# Editing a minibinder against ribonuclease H

Target, ribonuclease H: MLKIYTDGACTGNPGPGGWGVAIYDGDQERTISGGDADTTNNRMELMAAIEGLRATTEQGVVTLYTDSQYVKNGITNWIQSWKRNGWKTAAKKPVKNKDLWLLLDEAVEGREVQWKWVKGHDGDPGNERADELARAAIA

Starting binder: QSRRERDQLQQQAARLSELLRQAERLNRQSQNSENRQMRQQLMQWARQLLDEVQRGEVDNIQEMLDFINDLIEEVQDLIQLLRQQ

All structures and changes in binding described here are computed predictions, with none measured experimentally.

## 1. M38F and E52D

With M38F and E52D in binder helix 2, predicted affinity is essentially unchanged. The aromatic ring at 38 keeps methionine's contacts with target S81 and A90 but trades target W78 for T89. Aspartate at 52, one carbon shorter than glutamate, loses the hydrogen bond to target Q69. The starting design remains the reference.

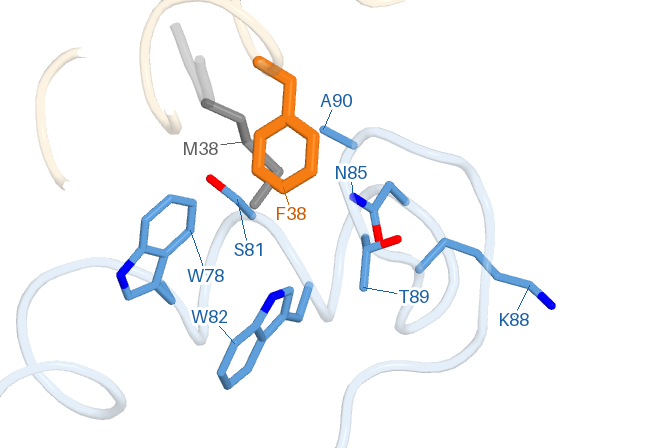
M38F near target W78, S81, T89 and A90, with the old side chain gray, the new one orange and target residues blue. Only one of the repeated predictions is pictured each time, with dashes for its possible hydrogen bonds; the description keeps to bonds found in a majority of the models.

## 2. E63G and L78E

This mutant, edited twice in helix 3, ranks level with the reference. E63G removes a negative charge close to the target's acidic E45 and D67, but sacrifices a hydrogen bond to target S68. L78E adds packing on target A90 and a hydrogen bond to the neighboring A91 backbone. Gains and losses may cancel, and neither edit is kept.

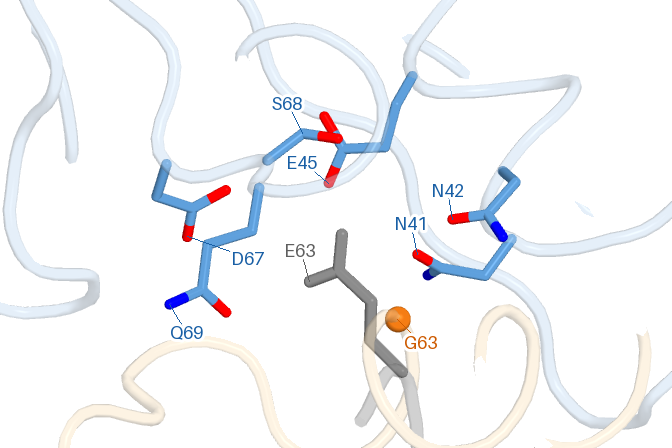
E63G beside target E45, D67 and S68.

## 3. R39A and E63K

Combining R39A in helix 2 with E63K leaves predicted affinity about where it was. Position 39 only grazes target A90 with either side chain. Lysine at 63 replaces charge repulsion with salt bridges to target D7, E45 and D67. That looks favorable, but burying charges costs hydration, and the binder loses hydrogen bonds to target N13 and A90, which may offset the benefit. The reference stands.

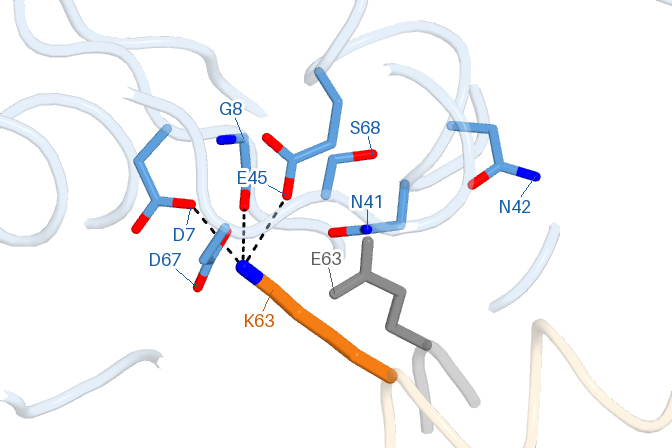
E63K among target D7, G8, E45 and D67.

## 4. E52Q and E63D

The E52Q/E63D mutant scores much like the reference and is set aside. Glutamine at 52 loses the hydrogen bond to target Q69, again with no evident penalty. Aspartate at 63 bonds to target N41 instead of S68, while its charge still lies near target E45 and D67.

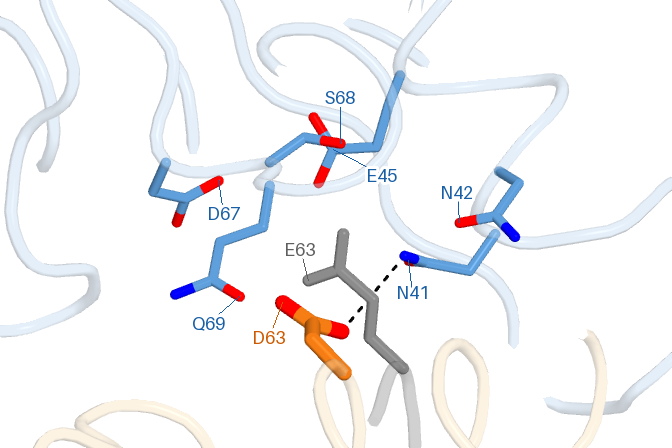
E63D with target N41, E45, D67 and S68.

## 5. E63Q and E73L

E63Q and E73L, both in helix 3, are expected to have little effect on affinity. The neutral amide at 63 hydrogen-bonds to target E45, which glutamate would repel. Position 73 stays at the fringe of target K96. Relieving the repulsion again brings no net gain, and the reference is retained.

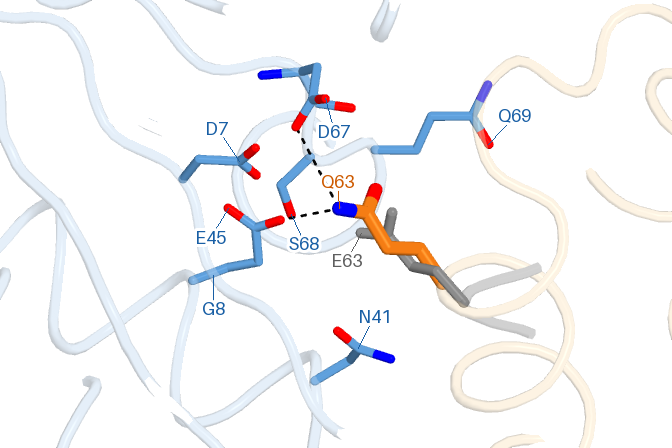
E63Q near target E45, D67 and S68.

## 6. D59F and F67I

With D59F in the loop before helix 3 and F67I within that helix, predicted affinity increases greatly. Residue 59 keeps its contact with target K119 and now also packs on target Q69, to which its backbone forms a hydrogen bond. The smaller isoleucine at 67 retains target Y70 and exchanges Q69 for W78, while binder E63 settles against target Q69 and Y70.

The pair probably allows a closer fit around these side chains, although neither edit can be credited alone. This mutant becomes the reference.

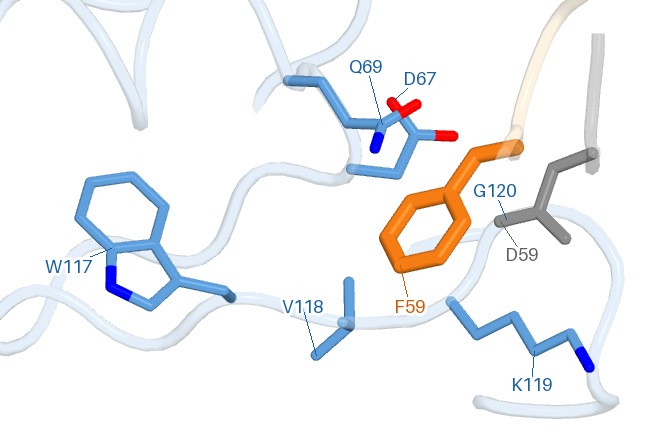
D59F beside target Q69, V118 and K119.

## 7. W45S and M64T

Predicted affinity decreases with W45S in helix 2 and M64T in helix 3. The broad tryptophan ring covers target N77, W78 and S81, whereas serine scarcely reaches W78. Position 64 is marginal to target Q69 either way. Lost ring packing is the likelier cause, though the binder loop also loses its backbone hydrogen bonds to target Q69. Both edits are dropped.

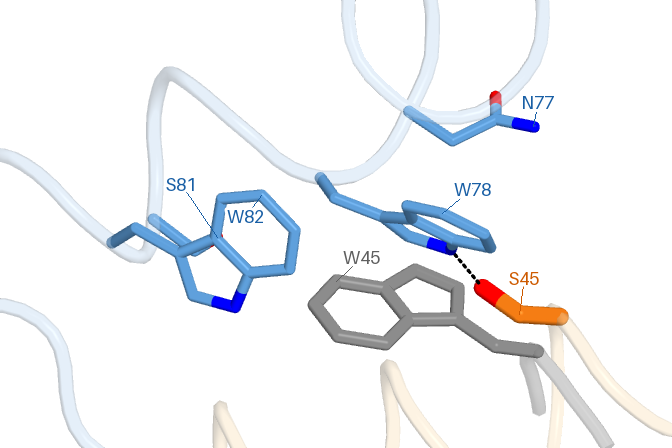
W45S facing target N77, W78, S81 and W82.

## 8. F59H and E63Y

The mutant carrying F59H and E63Y ranks about equal to the reference, which stays in place. Histidine still packs on target K119 but lets go of Q69. Tyrosine rests on target N41, giving up glutamate's hydrogen bonds to target S68, Q69 and Y70 along with its unfavorable charge. Phenylalanine at 59 thus appears replaceable by another ring, at least in this pairing.

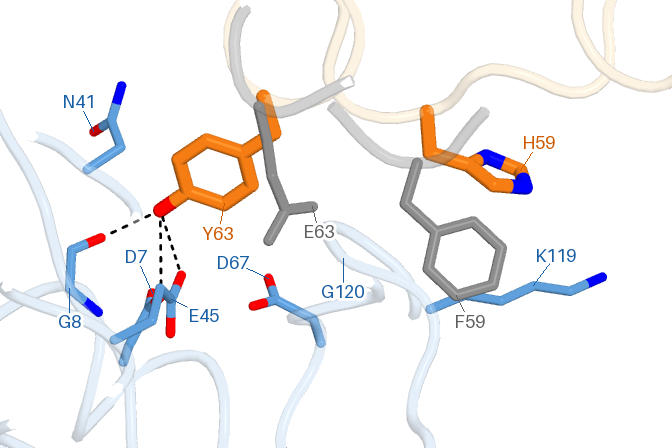
F59H and E63Y with target N41, E45, D67 and K119.

## 9. E34L and Q48K

E34L, in the loop before helix 2, and Q48K, within that helix, give a poorer predicted binder. Leucine still packs on target K92, and lysine at 48 loses only a glancing contact with target N77. These contacts explain little. Possibly the added positive charge is unwelcome near the target's lysine-rich loop. Neither edit is carried forward.

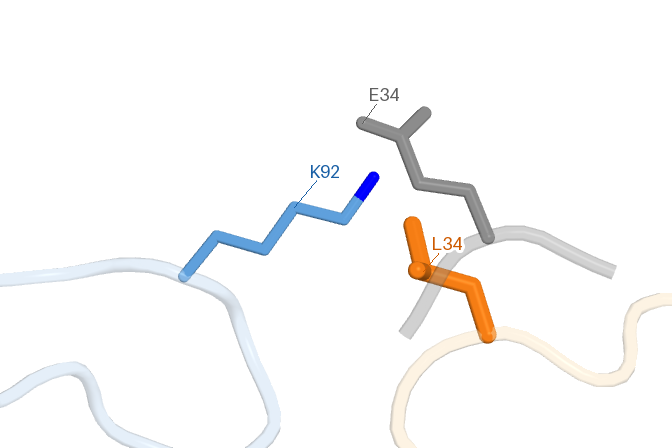
E34L next to target K92.

## 10. Q37E and R39Y

No appreciable change in predicted affinity follows from Q37E and R39Y in helix 2. The original residues only brush target R84 and A90, respectively, and their replacements make no stable contact. In particular, the new glutamate forms no salt bridge with target R84. The reference is unchanged.

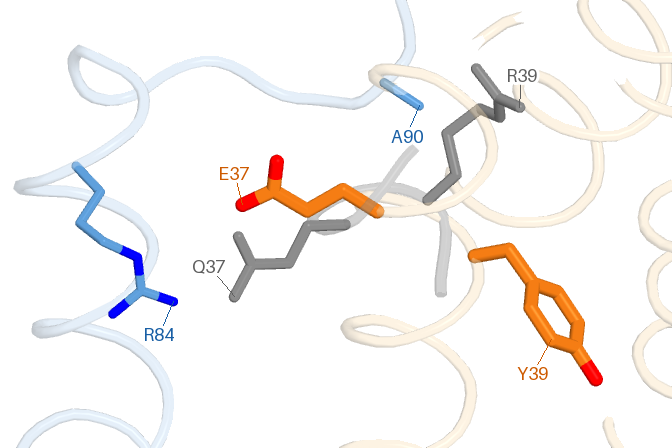
Q37E and R39Y with target R84 and A90.

## 11. L49V and D66Q

Together, L49V in helix 2 and D66Q in helix 3 are expected to reduce affinity. The shorter valine withdraws from the edge of target N73 and W78. Glutamine trades aspartate's hydrogen bond to target N13 for bonds to target T40 and the N42 backbone. Meanwhile binder F59 leaves target Q69, so the new bonds may come at the expense of the wider fit. The mutant is discarded.

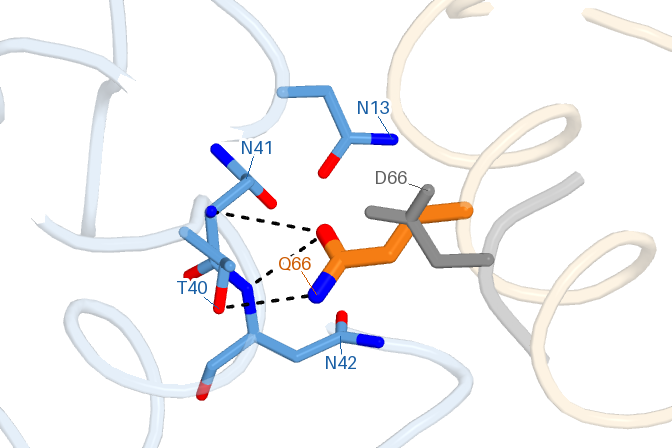
D66Q among target N13, T40, N41 and N42.

## 12. D66N and I67F

With the adjacent edits D66N and I67F, the mutant scores below the reference and is not kept. Asparagine preserves the hydrogen bond to target N13 but lacks the charge. Phenylalanine adds target Q69 and N73 to isoleucine's contacts, while binder E63 and D70 lose packing on target Q69 and K96, respectively. The larger ring may displace its neighbors, though the lost charge could also matter.

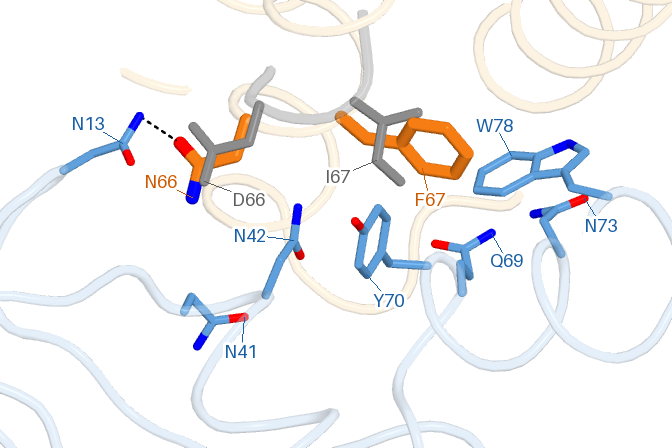
D66N and I67F with target N13, Q69, Y70, N73 and W78.

## 13. L42I and E57R

Predicted affinity falls sharply with L42I in helix 2 and E57R in the following loop. Isoleucine, branched closer to the backbone, largely loses leucine's packing on target A90. Arginine keeps the backbone hydrogen bond to target Q69 but reverses the charge. The contact changes seem too small to explain so large a drop. The reference holds.

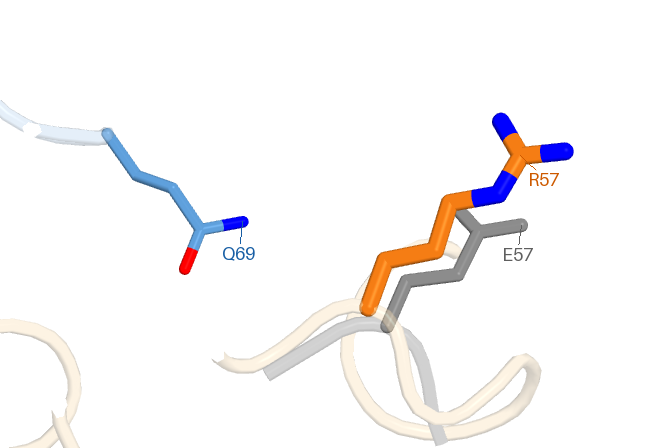
E57R beside target Q69.

## 14. L42E and I61A

The L42E/I61A mutant ranks better than the reference. Glutamate keeps leucine's packing on target A90, extends it to T89 and hydrogen-bonds to the A90 backbone. Its carbon chain and polar tip plausibly suit a loop that offers both small side chains and accessible backbone. Position 61, in helix 3, has no lasting target contact before or after, though an indirect contribution is possible. Both edits enter the new reference.

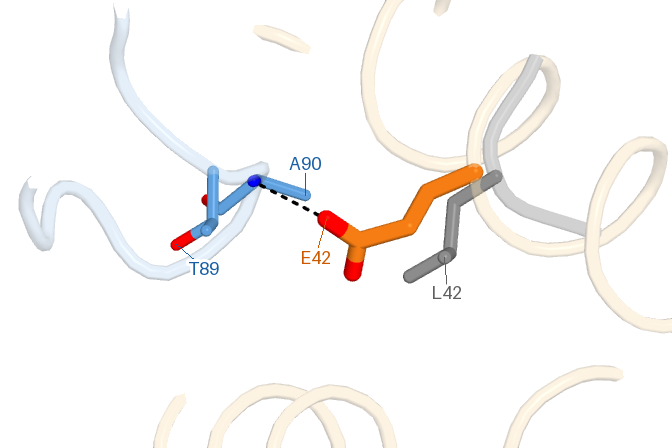
L42E against target T89 and A90.

## 15. Q41D and L81Y

Adding Q41D in helix 2 and L81Y near the end of helix 3 is expected to enhance affinity. Where glutamine only skims target S81, aspartate hydrogen-bonds to it and forms a salt bridge with target R84. Tyrosine packs on target A91, which leucine hardly reaches. Either or both may help by turning a marginal contact into a firm one, and this mutant becomes the reference.

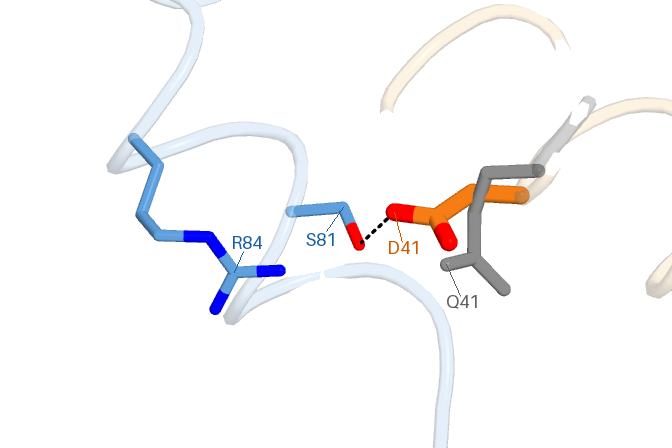
Q41D with target S81 and R84.

## 16. E34M and E63Q

E34M with E63Q makes a much poorer predicted binder. Methionine loses both the packing and the salt bridge with target K92, and neighboring binder N35 releases target A90. Glutamine at 63 keeps a hydrogen bond to the target Q69 backbone and gains one to N41, but loses those to S68 and Y70. Since E63Q is tolerated in mutant 5, suspicion falls on E34M, although the surrounding interface has changed since then. Both edits are rejected.

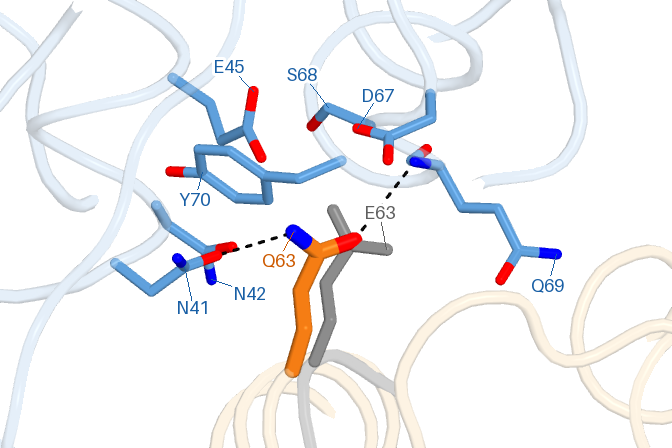
E63Q near target N41, S68, Q69 and Y70.

## 17. V58F and I67F

The mutant with V58F in the loop and I67F ranks worse, leaving the reference in place. Residue 58 remains at the edge of target Q69. Phenylalanine at 67 contacts target Y70 and W78 but loses Q69, as does binder F59. Together with mutants 6 and 12, this suggests that isoleucine fits position 67 better, though no mutant tests that edit alone.

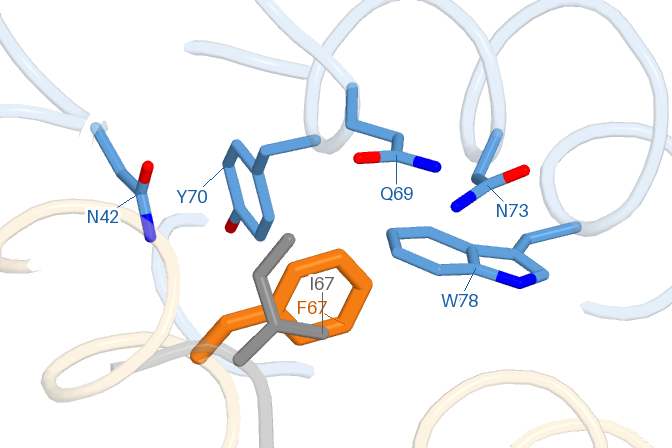
I67F facing target Q69, Y70 and W78.

## 18. E63L and D70S

With E63L and D70S in helix 3, predicted affinity holds roughly steady. Leucine packs against target N41, E45, D67 and S68, shedding both glutamate's repulsion and its hydrogen bonds. Serine gives up the salt bridge to target K96, while binder F59 gains contacts with target W117 and G120. These changes may balance, and the edits are not adopted.

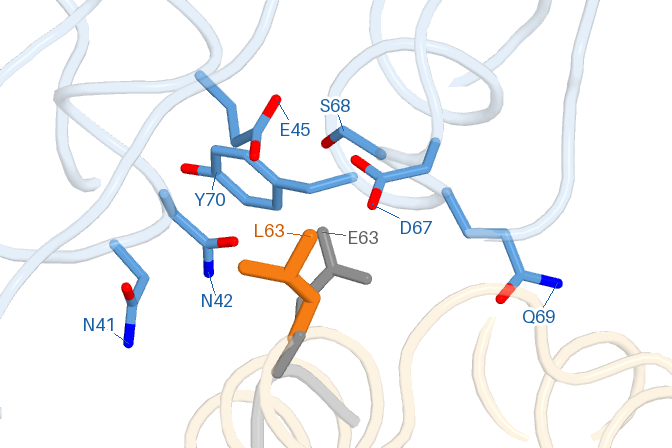
E63L among target N41, E45, D67 and S68.

## What the target favors

The best design is mutant 15, which carries Q41D, L42E, D59F, I61A, F67I and L81Y. It ranks far above the starting design, and its interface is predicted with confidence.

Final binder: QSRRERDQLQQQAARLSELLRQAERLNRQSQNSENRQMRQDEMQWARQLLDEVQRGEVFNAQEMLDIINDLIEEVQDLIQYLRQQ

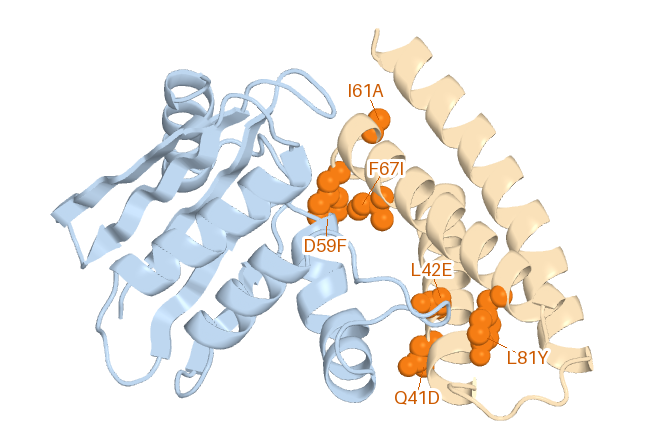
The final complex, with the target pale blue, the binder pale orange and side chains that differ from the start shown as orange spheres.

The predictions favor hydrophobic packing around target Q69, Y70 and W78. This comes from tryptophan at binder position 45, isoleucine at 67 and a ring at 59 that also reaches target K119. Along the target's T89–A91 loop, they favor glutamate at binder 42, which both packs and bonds to the backbone, accompanied by tyrosine at 81.

Acidic binder residues complement the target's basic rim: E34 pairs with target K92, D41 with R84, and D77 with K93. Binder D66, which bonds to target N13, also seems worth keeping. Position 63 accepts varied side chains, but no mutant that removes or reverses its charge is predicted to improve binding.

The predictions argue against serine at binder 45, phenylalanine at 67, hydrophobic replacements for E34, and the L42I/E57R combination. Because every mutant carries two edits, these preferences for individual positions remain inferences.